# Side-chain recognition between a nanobody and a DUF1330 protein

Target, a DUF1330 domain-containing protein: MSKGYWVVAYRSISDPAKSAAYVKLAVPVVEKAKGRFLTLGGQVVAHEAGVAERTVVIEFDSFELAVATHDSEDYQKALTVLGDGADRDFRIVEGAD

Starting nanobody, numbered sequentially: EVKLVESGGGLVQPGGSLRLSCAASGFDFDVYLMGWYRQTPGKQRDLVADIFTATFIRYGDSVKGRFTISRDNTKNTVYLQMNSLKPEDTAVYYCAAQSLVLTGLRYWGQGTQVTVSS

This is the structural model for those sequences.
């Protein structure tokens, strides 16, 4: 099975407290699904239409698992906590393997 | 003001043990990836271990099985238990805090010397 990837490029973080509360809920969900953080809070360089903001890349054992993790009850609860605290380009993409 | 204060370094014989502590203040400890890095003169800082939760822990290959990282979020403190120490573990050990909310934000402690002398 091909891997699955969350590619989450932030455009802005308008409420850091909501973002922090989201992280506390979302990271355990990713861990339970055995997701692997390929990037985690590091520096970002942007070109063209890119934005030099937080960019998270997470690898899952399959595309189906990546989608299911996003759709899970616990992740959806984390999204409710985030609310309007960040504006994100959130993509789930199938790996090339 | 952000502060990371390391303690527990020192001189120890090969095969010995040390426990490093890092007391943190000035940020929301719960949402920081806490870690230990080490550096020898003229080289880059190498990851020794980092920890976000009790189940999100990473170790450098050379320390797996000998070192144990842990954190106590009620005390804002991260620990490194170093067992079976070897001369190649001699370095300055730095506490690091990496924000998981703000992009590229990382803090460093002053470092504590660990010397493993044959």
């Amino acid at each position: 099975m091909s891997k699955g990837y969350w590619v989450v490029a932030y455009r802005s973080i308008s409420d850091p407290a909501k973002s922090a509360a989201y992280v506390k809920l979302a990271v355990p969900v990713v861990e339970k699904a055995k997701g692997r953080f390929l990037t985690l809070g590091g520096q970002v360089v942007a070109h063209e239409a890119g934005v030099a903001e937080r960019t998270v890349v997470i690898e899952f054992d399959s595309f189906e698992l990546a989608v299911a993790t996003h759709d899970s009850e616990d992740y959806q609860k984390a999204l409710t906590v985030l609310g309007d605290g960040a504006d994100r380009d959130f993509r789930i993409v199938e790996g090339a393997d | 003001e952000v502060k990371l204060v390391e303690s527990g370094g020192g001189l120890v014989q090969p095969g010995g043990s040390l426990r490093l502590s890092c007391a943190a203040s000035g940020f929301d400890f719960d949402v920081y990836l806490m870690g230990w890095y080490r550096q020898t003169p003229g080289k880059q800082r190498d990851l020794v271990a980092d920890i976000f939760t009790a189940t999100f822990i990473r170790y450098g290959d050379s320390v797996k099985g000998r070192f144990t990282i842990s954190r106590d979020n009620t005390k804002n403190t991260v620990y490194l238990q170093m067992n079976s120490l070897k001369p190649e573990d001699t370095a300055v050990y730095y506490c690091a805090a990496q924000s998981l909310v703000l992009t590229g934000l990382r803090y460093w402690g002053q470092g504590t010397q660990v010397t493993v002398s044959s």

All structures and binding effects here come from computation rather than experiment.

## Design 1

T55S and T103D alter the starting nanobody, the first template. T55 hydrogen-bonds to target E31, while T103 lies against target V44, E53 and R54 and bonds to the R54 backbone. The predicted consequence for binding is a gain, and this design becomes the template. S55 keeps its bond, D103 makes no lasting contact, and the binder's S99 backbone now bonds to target R54. Neither substitution can be credited alone.

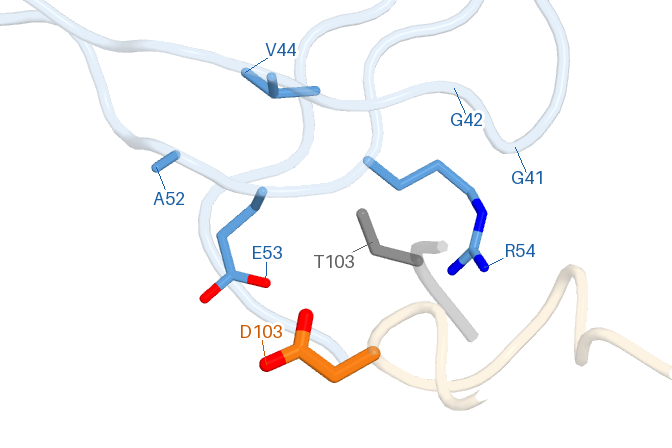
T103D, with the old side chain gray and the new one orange, beside target V44, E53 and R54 in blue. These views use one predicted model apiece and draw its polar contacts as dashes; the text follows the consensus of the predictions, so the two can differ.

## Design 2

F52V and L100Q replace residues resting on target L40; D103H and G104Q replace largely unengaged ones. Here is what they do: predicted affinity stays about level, and the template stands. H103 and Q104 bond to the target backbone while V52 loses most of its packing, so gains may offset losses.

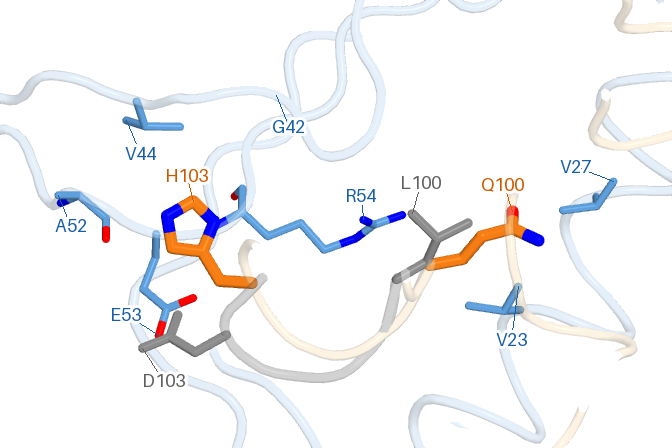
L100Q and D103H with target V23, V44, E53 and R54.

## Design 3

Q98E changes a residue bonded to the backbone of target G41, and D103S one without a steady partner. Put simply, the binder is expected to stick much as before, and neither is kept. E98 loses that bond while S103 gains one to target E53, plausibly an even trade.

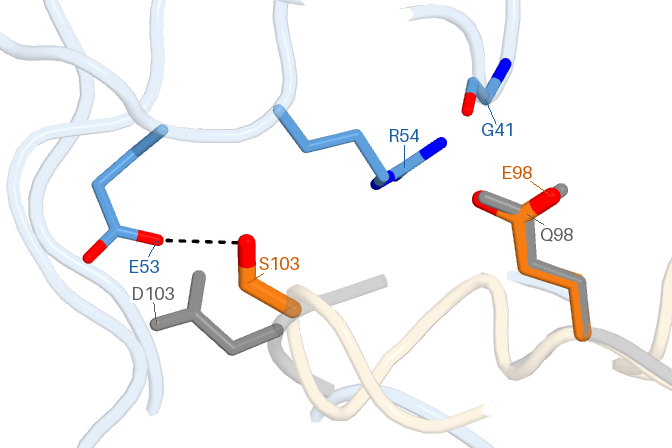
Q98E and D103S with target G41, E53 and R54.

## Design 4

S55D and S99D replace serines that hydrogen-bond to target E31 and R54, respectively. The variant shows far poorer predicted binding and is dropped. D55 brings a negative charge close to E31, probably repelling it, and D99 loses the backbone bond.

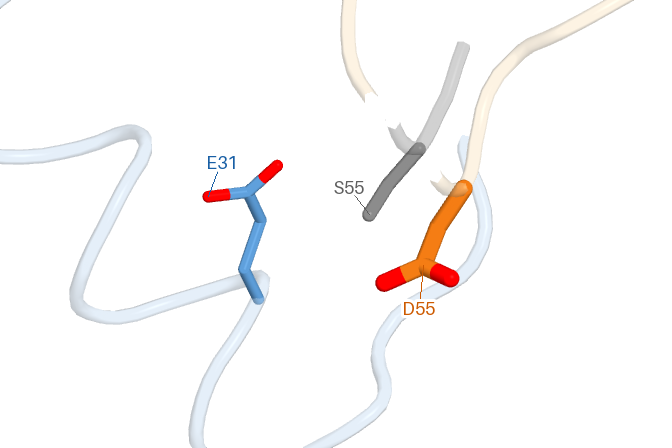
S55D with target E31.

## Design 5

This design combines A54K, F56Y, Q98E and L102I. A54 has no steady partner, F56 touches target F37 and L40, Q98 bonds to target G41, and L102 touches target P16. The variant is predicted to bind far better and becomes the template.

E98 forms a salt bridge with target R54, Y56 also reaches target T39, and the binder's S55 pairs backbone to backbone with target F37. K54 only grazes target E31, and I102 stays on P16. Charge pairing and broader packing probably both help, although Q98E forms no such bridge in design 3.

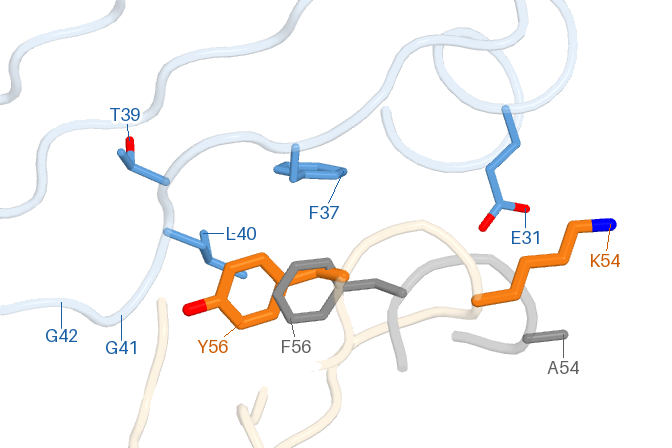
F56Y and A54K with target E31, F37, T39 and L40.

## Design 6

S55A and S99N alter residues bonded to target F37 and R54, while V101T and I102L alter two covering target P16. The computed result is a large loss of binding, so the template stays. A55 preserves the F37 contacts, but N99 loses its bond and both P16 contacts vanish, suggesting that the damage lies in CDR3, the third binding loop.

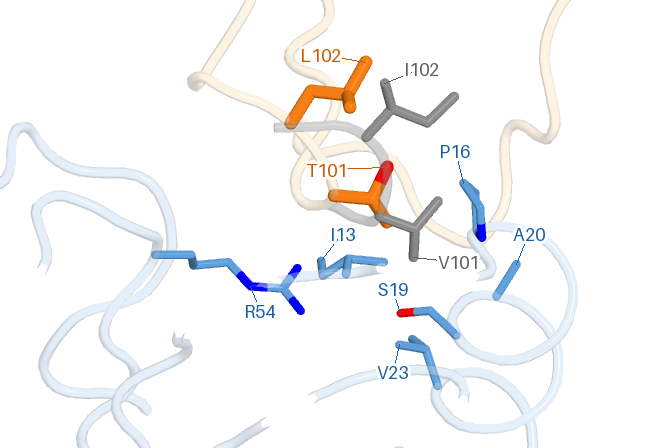
V101T and I102L with target P16, S19 and A20.

## Design 7

V31Y, T53F, S99Y and V101T come together. Both valines touch target A20, T53 grazes target V27 and E31, and S99 bonds to target R54. These substitutions sharply lower predicted affinity and are discarded. Both valine positions lose helix contacts, and the backbone bonds from binder positions 55 and 99 disappear. The three rings may be too bulky here.

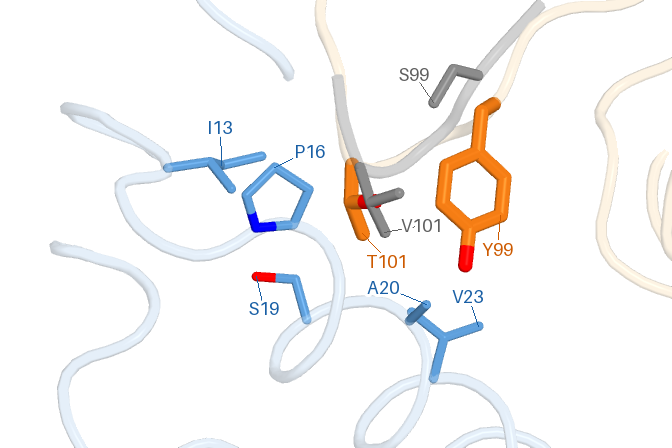
V101T and S99Y with target P16, S19, A20 and V23.

## Design 8

T53H changes a residue skimming target V27 and E31, and S99H one bonded to target R54. In short, the binder is expected to hold far less tightly, and the template remains. H53 settles on V27, but H99 loses the backbone bond, possibly because a larger side chain shifts the loop.

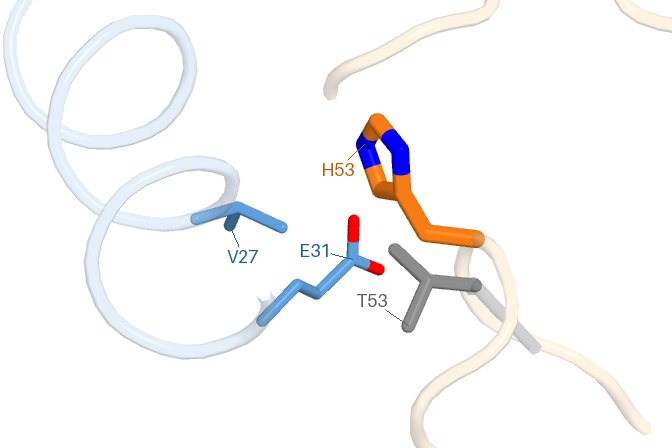
T53H with target V27 and E31.

## Design 9

The substitutions are Y56W, R58L, S99P and D103N. Y56 covers target F37, T39 and L40, R58 brushes target G41 and G42, S99 bonds to target R54, and D103 sits near the like-charged target E53. The variant shows much poorer modelled binding and is set aside. The T39 contact, the position 99 bond and the binder's E98 salt bridge all go, apparently outweighing any relief of repulsion.

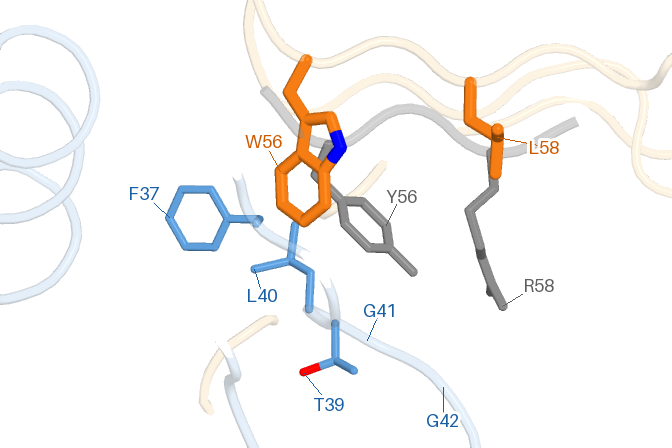
Y56W and R58L with target F37, T39, L40 and G41.

## Design 10

K54A, S55N, Y56F and D103S replace residues lying by target E31, F37, T39 and E53, respectively. The variant is predicted to bind far worse and is not adopted. N55 and S103 hydrogen-bond to E31 and E53, but this seems poor compensation for losing the F37 backbone pairing and the T39 contact.

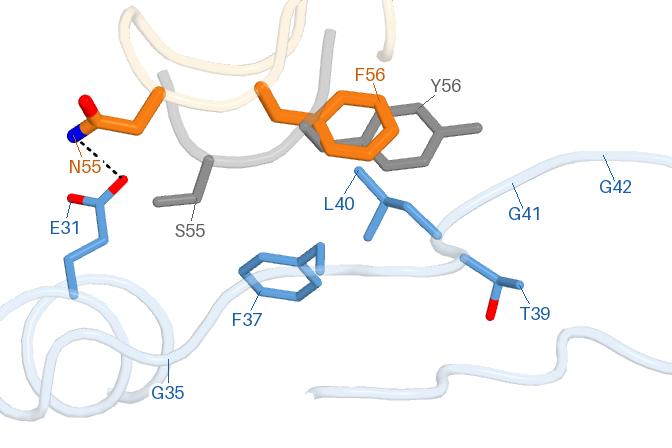
Y56F and S55N with target E31, F37 and T39.

## Design 11

K54Y replaces a lysine grazing target E31, and V101M a valine seated on target P16, S19 and A20. The predicted effect on complex formation is a large loss, leaving the template unchanged. Y54 rests against E31 and M101 additionally reaches target V23, so the contacts do not explain the result.

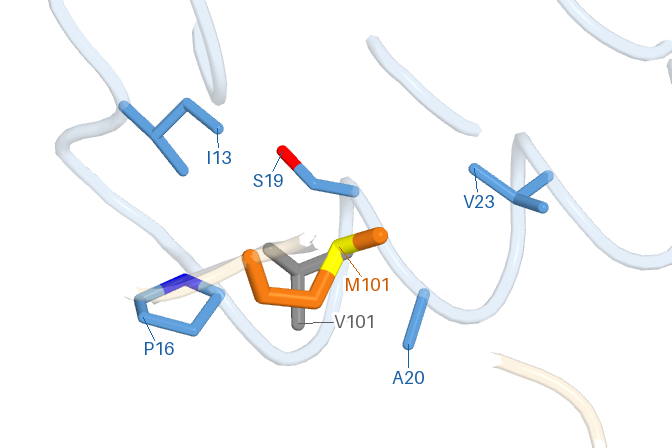
V101M with target P16, S19, A20 and V23.

## Design 12

D28N alters the salt-bridge partner of target K24, and S99A the residue bonded to target R54. Together they greatly lower computed affinity, and neither is retained. N28 keeps only a hydrogen bond, A99 loses its bond, and the binder's S55 leaves target F37. Any of these could contribute.

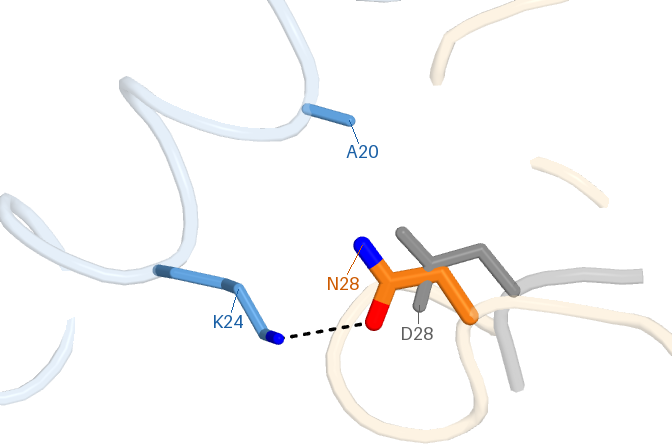
D28N with target A20 and K24.

## Design 13

D30E and T53V change residues in slight contact with the target helix; Y56F and D103P change those by target T39 and E53. Put simply, the binder is predicted to stick less tightly, so the template holds. E30 and V53 gain packing, but the T39 contact and the backbone pairing with target F37 are lost, which may cost more.

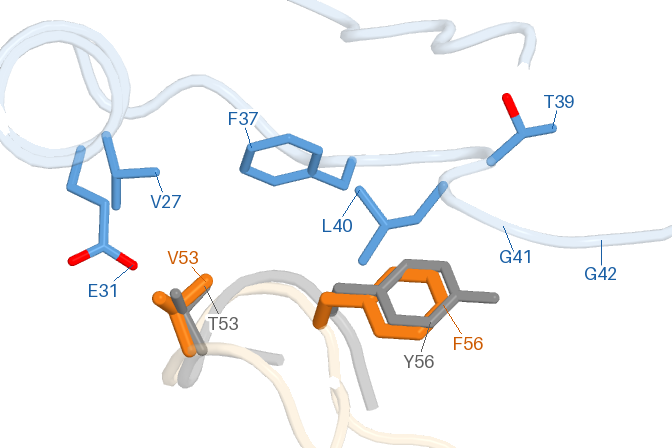
Y56F and T53V with target E31, F37 and T39.

## Design 14

Y56F, R58S, L100D and D103L are combined. Y56 and L100 both lean on target L40, R58 brushes target G41 and G42, and D103 neighbours target E53. The variant shows far weaker predicted binding and is dropped. No reliable model of the complex emerges, though placing a charge against L40 is a plausible liability.

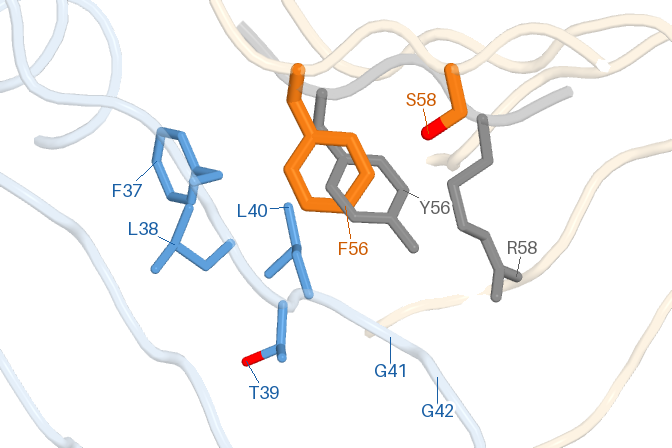
Y56F and R58S with target F37, T39, L40 and G41.

## Design 15

D28I replaces the acid paired with target K24, and L100R a leucine lying on target L40 and R54. The variant is expected to bind much worse, and the template stays. Its placement is too uncertain to assign contacts, but isoleucine cannot form a salt bridge, and arginine might repel R54.

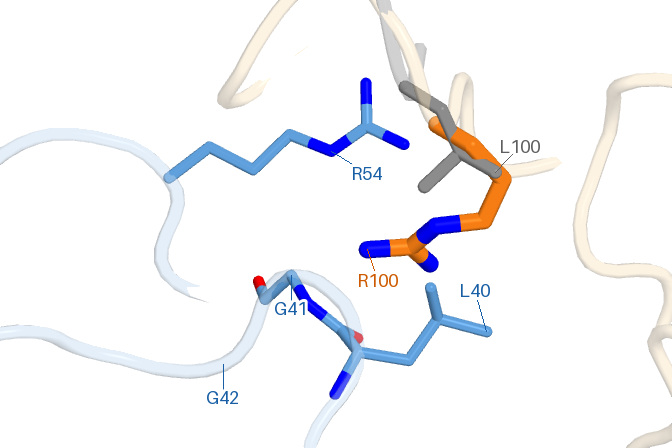
L100R with target L40 and R54.

## Design 16

E98Y changes the salt-bridge partner of target R54, and V101M the valine on target P16, S19 and A20. The modelled consequence is a large loss of affinity, so neither carries forward. Y98 finds no steady partner, and the binder's M101 and I102 both leave P16. The lost charge pair and packing are likely causes.

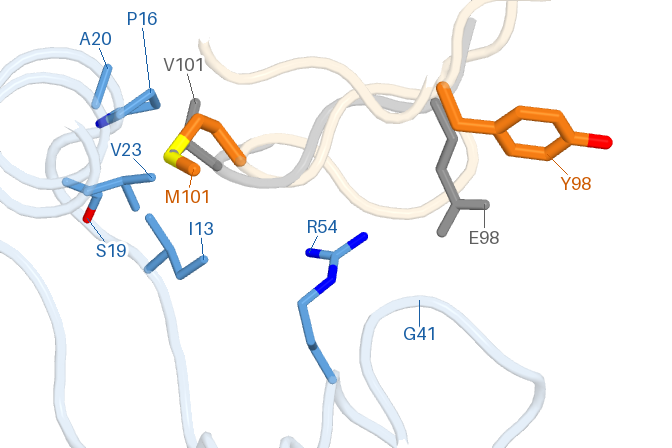
V101M and E98Y with target P16, A20 and R54.

## Design 17

K54L, S55F, L100E and V101I replace residues touching target E31, F37, L40 and P16, respectively. They steeply lower predicted affinity and are not kept. F55 moves onto target E31, K34 and R36, E100 leaves L40, I101 leaves P16, and the binder's E98 salt bridge breaks. The new side chains probably unseat both loops.

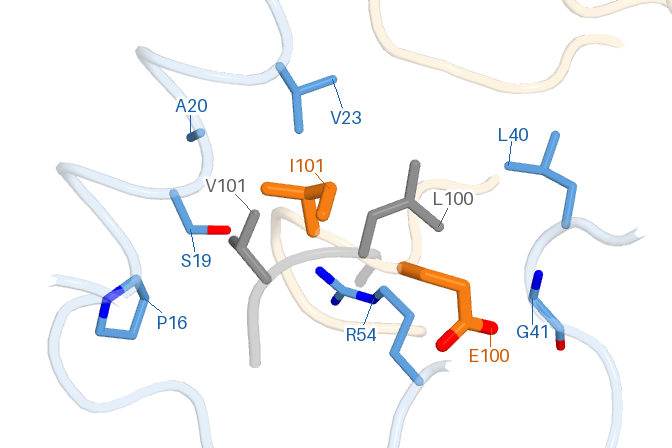
V101I and L100E with target P16, V23, L40 and R54.

## What the target wants

The best design overall is design 5, predicted to bind far better than the starting nanobody. It carries A54K, T55S, F56Y, Q98E, L102I and T103D.

Final sequence: EVKLVESGGGLVQPGGSLRLSCAASGFDFDVYLMGWYRQTPGKQRDLVADIFTKSYIRYGDSVKGRFTISRDNTKNTVYLQMNSLKPEDTAVYYCAAESLVIDGLRYWGQGTQVTVSS

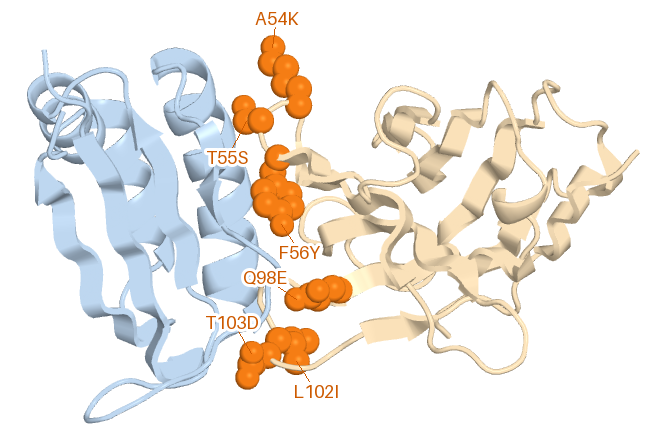
The final complex, with the target pale blue, the binder pale orange and side chains that differ from the start as orange spheres.

The predictions favor acids at binder positions 28 and 98, paired with target K24 and R54. They also favor nonpolar packing: binder V31, V101 and I102 along the target helix, and binder F52 and L100 on target L40. Tyrosine at binder position 56 reaches target T39, which phenylalanine and tryptophan miss. Serines at binder positions 55 and 99 support backbone hydrogen bonds to target F37 and R54.

The predictions disfavor an acid at binder position 55, a charge at 100, and every replacement tried for the binder's S99 or V101. Extra contacts from larger side chains do not reliably help. Because every design changes several residues, these preferences are inferences, and a retained residue such as the binder's D103, beside the like-charged target E53, need not be ideal.